The surface this binder covers is largely helical, a strip of leucines and small side chains bordered by charged ones. It belongs to a DUF86 domain-containing protein from a Candidatus Bathyarchaeota archaeon.

Target sequence: MKGVGIMQSREEILNILIDALLEEIAKTTEELREASPSQRQKLRYTLRDLSLALARLLDRLPEETDIEQWWREIERKIPKERVLRIREKALTVKQASKTVKG

Starting 81-residue minibinder: SKVEQNIAKVKILIALFVLLAENGVDYKEMQQEVLKMMKKNKKVKEVGIKVLEQYANSPKESKKAKKAAKELIKEAKKIKN

Modelled complex:
Amino acid sequence: MKGVGIMQSREEILNILIDALLEEIAKTTEELREASPSQRQKLRYTLRDLSLALARLLDRLPEETDIEQWWREIERKIPKERVLRIREKALTVKQASKTVKG
Amino acid sequence: SKVEQNIAKVKILIALFVLLAENGVDYKEMQQEVLKMMKKNKKVKEVGIKVLEQYANSPKESKKAKKAAKELIKEAKKIKN
Repeated sequence: MKGVGIMQSREEILNILIDALLEEIAKTTEELREASPSQRQKLRYTLRDLSLALARLLDRLPEETDIEQWWREIERKIPKERVLRIREKALTVKQASKTVKG
Repeated sequence: SKVEQNIAKVKILIALFVLLAENGVDYKEMQQEVLKMMKKNKKVKEVGIKVLEQYANSPKESKKAKKAAKELIKEAKKIKN
């Protein structure tokens, strides 16, 4: 697996950052399920902040970014149960949006 | 296309919003991010509302997620585009 340190386009670097954020979001969500009451508030702040960082990063992606390819790469790296839950909720309206042709 | 990209983005934002809500996390800032994306294009708003309605009406979703989705639908319908 190639990491940071290879000459990569800015788009590839942004995708790596987004992938890392999704992994941390999944990890934090799992930790919340097991957290003691004393740890829950800190984990909630973390989950909120990671989610907002991802949202703002997505807003800055170039228009030509292939988000479907990006999702496929992330599914390969993150535990399926956590990725499937996020992906499933994000893709619930596939039927409504698939009629757009480029 | 830009519209297709923003539809995909708004679906991801809604999933994050629902995730925050079901885990008892403050979702107000994420709600604003969803609304910001919907304001960009009427079609993005319409698809986003349909996705939120699926969450709001699904017996599989938690009470917290359903309530949050209904709240966001109400705000989204105020958008004039």

Every structure and effect on binding here is a computational call, with nothing measured. Each design makes several replacements in the best binder so far, called the reference, and they carry forward only if it improves on that reference.

Q: What do Ile12 to Leu, Leu13 to His and Asn23 to His do to binding strength?

A: Predicted strength decreases. On the binder's first helix, His23 adds contacts with target Thr29 and Leu47, and His13 hydrogen-bonds to target Asp59 and the Ala55 backbone. But position 12 loses target Trp71, the pose shifts and two salt bridges break, which may outweigh the gains.

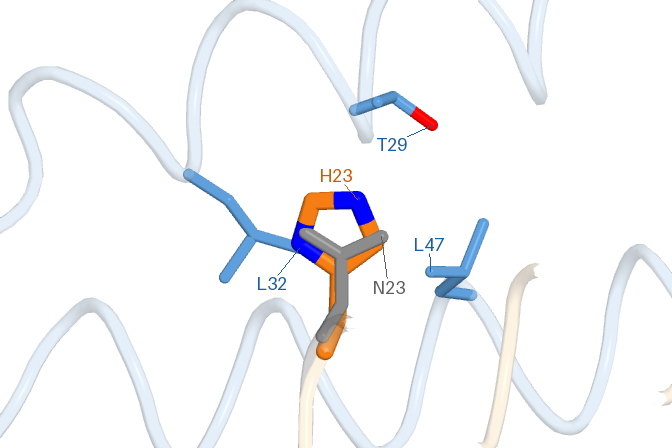
Asn23 to His, with the old side chain gray, the new one orange, and target Thr29, Leu32 and Leu47 blue. These views use one predicted model apiece and draw its polar contacts as dashes; the discussion ignores those that don't recur across predictions.

Q: How do Gln5 to Glu and Glu33 to Tyr affect the bound state?

A: It is predicted to be stabilised, and this becomes the reference. On the second helix, Tyr33 trades a salt bridge with target Arg56 for packing across Leu52, Ala55, Arg56 and Asp59. Position 5 releases target Thr65 and Ile67, and the pose shifts. The broad ring plausibly helps, though neither replacement is tested alone.

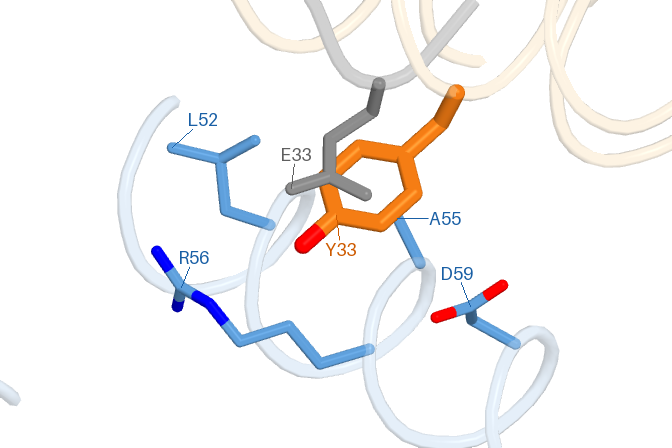
Glu33 to Tyr beside target Leu52, Ala55, Arg56 and Asp59.

Q: Do Ile12 to Met, Asn23 to Trp and Gly24 to Trp make the binder less effective?

A: Yes, far less in the prediction, which finds no reliable pose. In the reference, Asn23 nestles against target Leu32 and Leu47 just before the binder's loop. Two tryptophans may crowd this corner.

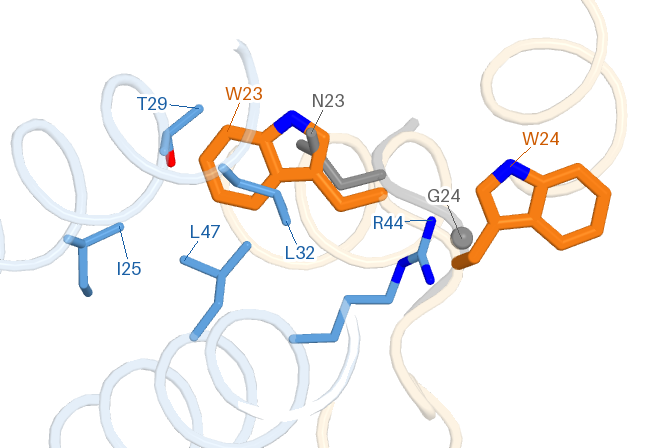
Asn23 to Trp and Gly24 to Trp, overlaid on the reference pose near target Leu32, Arg44 and Leu47.

Q: Would Gly24 to Ser, Glu29 to Gly and Tyr33 to Leu be worth keeping?

A: No, predicted binding declines sharply and placement becomes uncertain. Glycine removes the side chain that touches target Leu52 and pairs with Arg56, and it may also loosen the second helix.

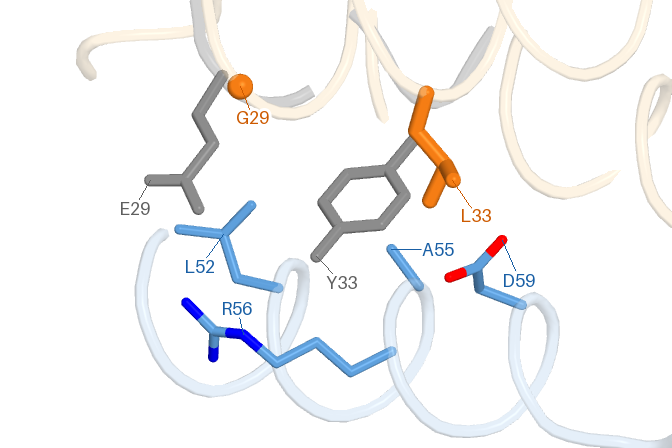
Tyr33 to Leu and Glu29 to Gly on the reference pose, near target Leu52 and Arg56.

Q: How does a design with Leu20 to Tyr and Met30 to Gln compare in affinity?

A: It is predicted to fall far short, with no dependable pose. Leu20 lies against target Leu47 and Ser51, and Met30 against Ser51, Leu52 and Ala55. Added bulk and polarity probably suit this patch poorly.

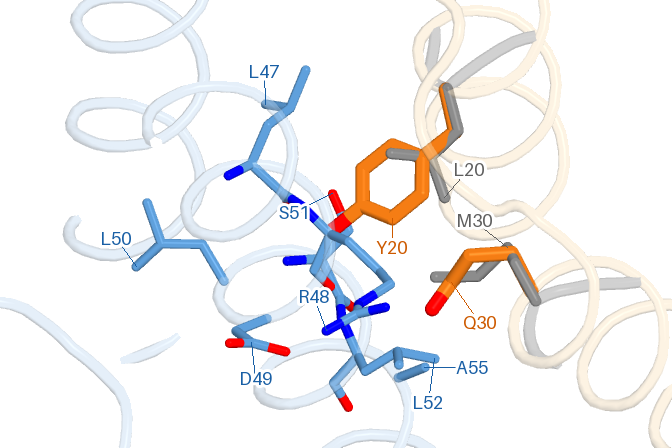
Leu20 to Tyr and Met30 to Gln on the reference pose, near target Leu47, Ser51 and Leu52.

Q: How do Leu13 to Lys, Val25 to Ala and Tyr33 to Ala alter recognition?

A: Modelled recognition worsens greatly, leaving the pose unresolved. Lysine brings charge where Leu13 meets target Ala55 and Leu58, while both alanines offer less surface for packing.

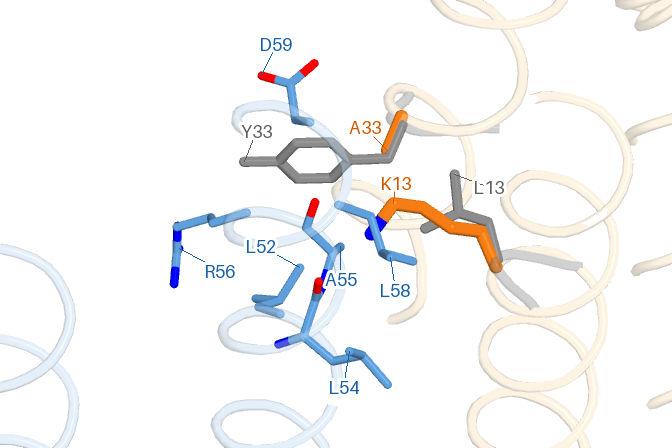
Tyr33 to Ala and Leu13 to Lys on the reference pose, near target Ala55 and Leu58.

Q: What happens to binding strength with Leu13 to Arg, Met30 to Ala and Tyr33 to Phe?

A: Computed strength drops steeply, and no clear pose emerges. All three original side chains touch target Ala55. Phenylalanine keeps the ring, but with the other two changed we cannot blame its missing hydroxyl.

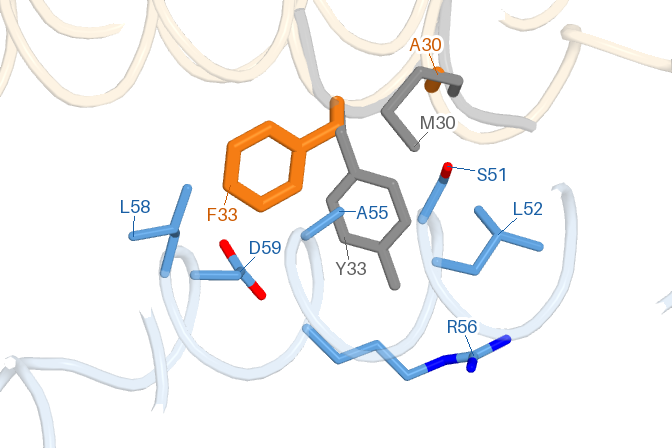
Tyr33 to Phe and Met30 to Ala on the reference pose, near target Leu52 and Ala55.

Q: How would you characterise the bound state with Leu20 to Val, Glu29 to Ser and Tyr33 to Met?

A: It is predicted to be strongly destabilised, its geometry uncertain. Valine and serine may be too short to reach target Leu47 and Leu52 respectively, and methionine lacks tyrosine's flat face.

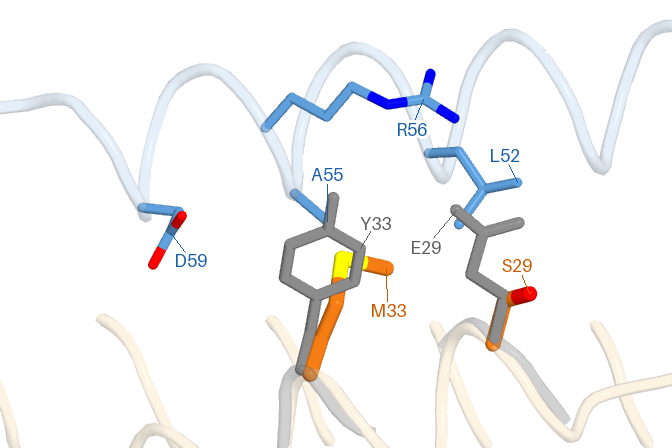
Tyr33 to Met and Glu29 to Ser on the reference pose, near target Leu52 and Arg56.

Q: Do Leu19 to Phe, Glu29 to Arg and Tyr33 to Arg render the binder less effective?

A: Yes, predicted binding is far weaker, in a different pose. Both arginines leave target Arg56, perhaps repelled, and pair with target Glu24. Position 19 moves from target Thr29 and Leu47 to Ala53 and Leu57. New salt bridges need not mean a better interface.

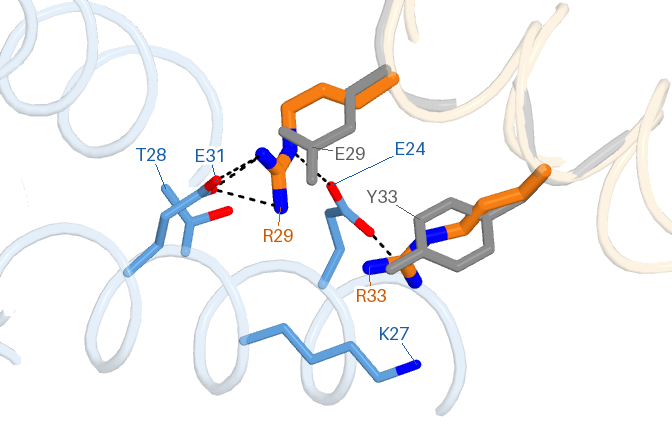
Tyr33 to Arg and Glu29 to Arg near target Glu24, Lys27 and Glu31, with the old binder laid onto the new pose.

Q: Are Leu20 to Asp and Tyr33 to Trp worth adopting?

A: No, expected binding declines heavily, without a trustworthy pose. Burying aspartate beside target Leu47 is probably costly, so whether tryptophan alone would fit remains open.

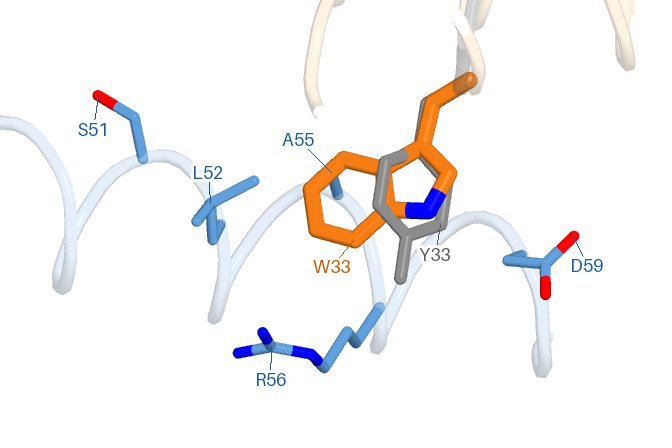
Tyr33 to Trp on the reference pose, near target Leu52, Ala55 and Arg56.

Q: Where do Ile12 to Thr, Val25 to Leu and Glu29 to Arg leave affinity?

A: Far below the reference, by prediction, with placement in doubt. Threonine offers target Leu58 less hydrophobic surface, and Arg29 would put like charges together at target Arg56.

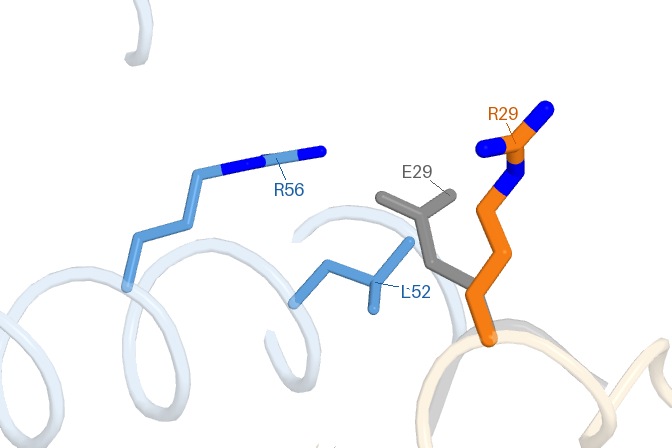
Glu29 to Arg on the reference pose, near target Leu52 and Arg56.

Q: How does recognition respond to Leu20 to Tyr, Met30 to Val and Tyr33 to Ile?

A: It worsens greatly in the model, and no pose is convincing. All three reshape the packing along target Leu47 to Asp59. Valine and isoleucine also branch near the backbone, which may suit the second helix poorly.

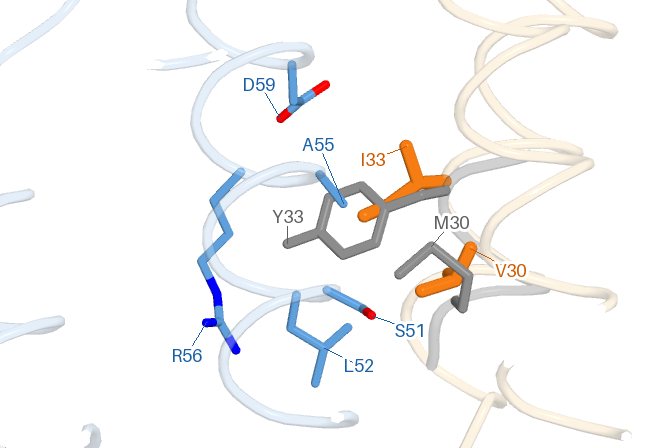
Tyr33 to Ile and Met30 to Val on the reference pose, near target Ser51, Leu52 and Ala55.

Q: What is the impact of Asn23 to Arg, Glu29 to Asp and Tyr33 to Asn on binding strength?

A: Predicted strength falls sharply, with no settled pose. Aspartate keeps the charge but shortens the reach toward target Arg56, asparagine gives up the ring, and arginine may fit awkwardly by target Leu32.

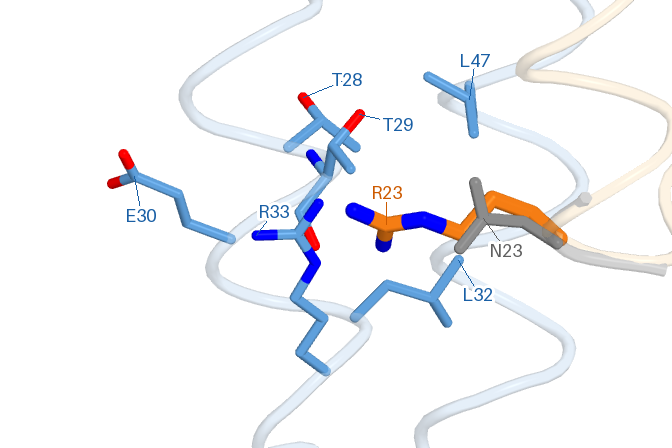
Asn23 to Arg on the reference pose, near target Thr29, Leu32 and Arg33.

Q: What becomes of the bound state with Lys9 to Met, Leu20 to Gln and Tyr33 to Asp?

A: It is computed to be greatly destabilised and poorly defined. Asp33 would place negative charge near target Asp59, while Gln20 makes the contact with target Leu47 more polar.

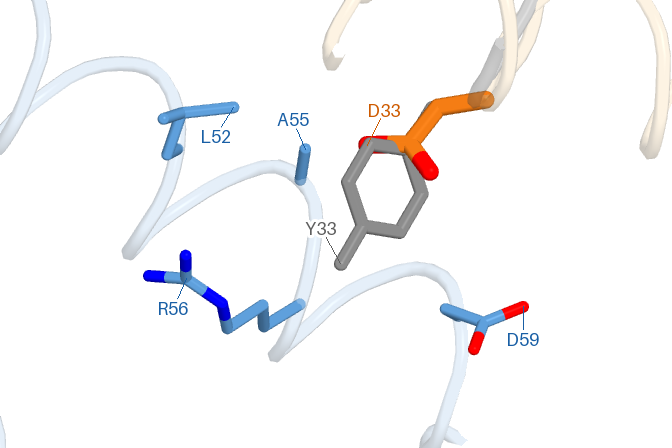
Tyr33 to Asp on the reference pose, near target Arg56 and Asp59.

Q: Is the binder less effective with Asp26 to Ser and Met30 to Gly?

A: Yes, far less by prediction, and it cannot be placed reliably. Asp26, in the loop, only grazes target Arg48, so losing Met30's packing and helix support is the likelier cause.

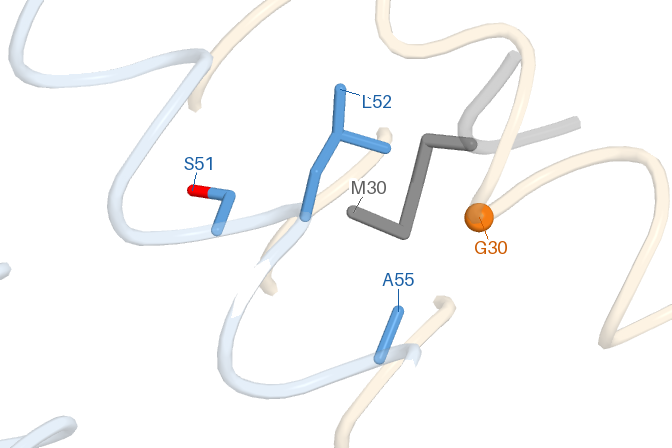
Met30 to Gly on the reference pose, near target Ser51, Leu52 and Ala55.

Q: Would you keep Lys9 to Leu, Leu19 to Phe and Met30 to Ala?

A: No, modelled binding declines steeply, with the pose uncertain. Leucine cannot reproduce Lys9's hydrogen bond to the target Leu58 backbone, and alanine probably leaves a gap over target Ser51 and Leu52.

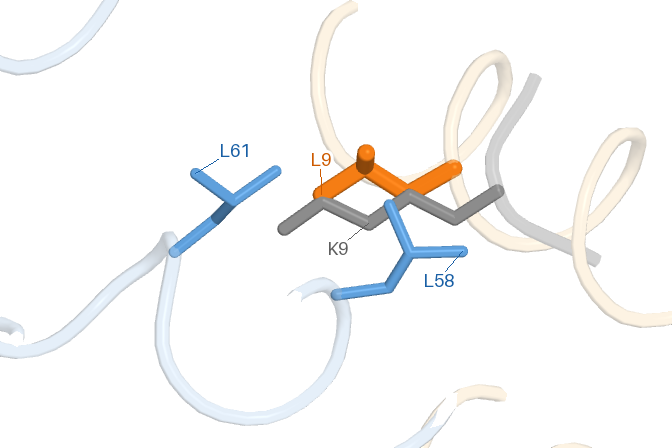
Lys9 to Leu beside target Leu58 and Leu61.

Q: How does affinity compare after Ile12 to Gln, Asn23 to Gly and Glu29 to Asp?

A: It is expected to fall far short, and no firm pose appears. Glutamine brings polarity to target Leu58, and glycine leaves no side chain for target Leu32, plausibly weakening two contacts of the first helix.

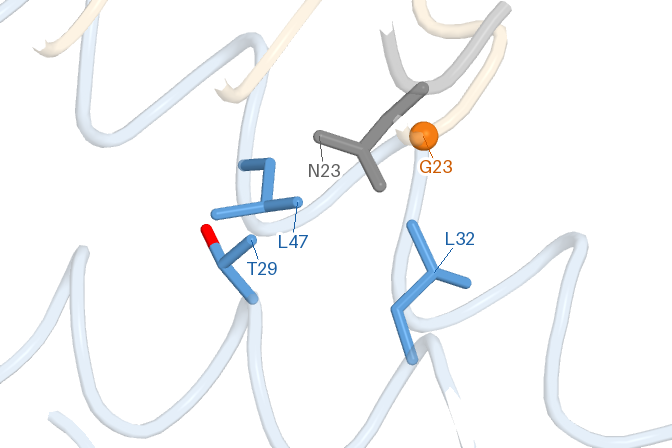
Asn23 to Gly beside target Thr29, Leu32 and Leu47.

Q: How do Glu29 to Arg and Lys36 to Arg change recognition?

A: Predicted recognition is far worse. Position 29 leaves target Leu52 and Arg56 for Glu24 and Glu31, close to the like-charged Lys27. Position 36 stays positive yet loses its salt bridge to target Asp59, perhaps because the second helix is displaced.

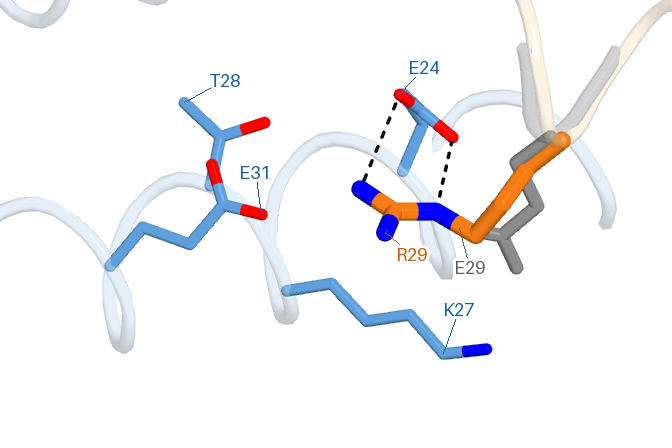
Glu29 to Arg near target Glu24, Lys27 and Glu31, with the old binder laid onto the new pose.

Q: What do Asn6 to Tyr, Val18 to Pro and Leu19 to Ile do to binding strength?

A: Predicted strength increases, and this becomes the reference. Tyr6 rests on target Arg60 and Leu61, where asparagine has no lasting contact, and binder Lys9 moves its hydrogen bond from the backbone of target Leu58 to that of Arg60. Ile19 keeps target Thr29 but loses Leu47. The added ring may explain the gain, though it is not isolated. Proline usually disturbs a helix, and Pro18 has no steady target contact to explain its role.

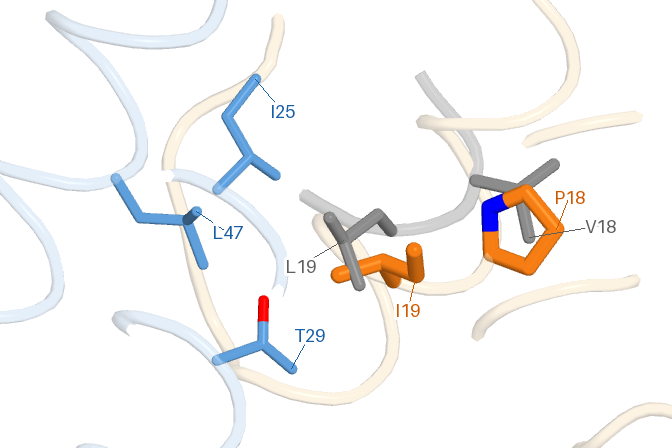
Leu19 to Ile and Val18 to Pro near target Ile25, Thr29 and Leu47.

This design is the best overall and is predicted to bind far better than the start. It carries Gln5 to Glu, Asn6 to Tyr, Val18 to Pro, Leu19 to Ile and Glu33 to Tyr.

Final sequence: SKVEEYIAKVKILIALFPILAENGVDYKEMQQYVLKMMKKNKKVKEVGIKVLEQYANSPKESKKAKKAAKELIKEAKKIKN

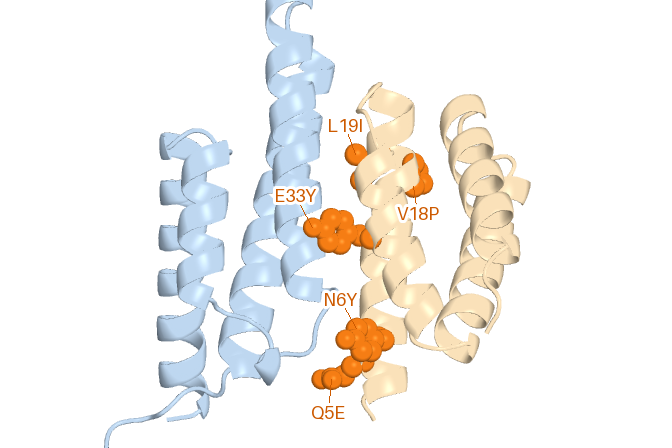
The final complex, with the target pale blue, the binder pale orange and side chains that differ from the start as orange spheres.

So what does this target want? Since the replacements come in groups, each preference is an inference. On the binder's first helix and loop, the predictions favor aliphatic side chains: Ile12 and Leu13 against target Leu58, Leu16 against target Ile25, and Leu20 and Val25 around target Leu47. Compact Asn23 suits the corner by target Leu32 and Arg44. On the second helix, they favor long, nonpolar Met30 over target Ser51 and Leu52, with Glu29 near target Arg56 and Lys36 paired with target Asp59. Both improving designs add a tyrosine where hydrophobic and charged target residues meet, at binder positions 33 and 6.

The predictions disfavor designs that put charged or polar groups at binder positions 12, 13 or 20, shorten Met30, shorten Glu29 or reverse its charge, enlarge or remove the Asn23 side chain, or give up Tyr33.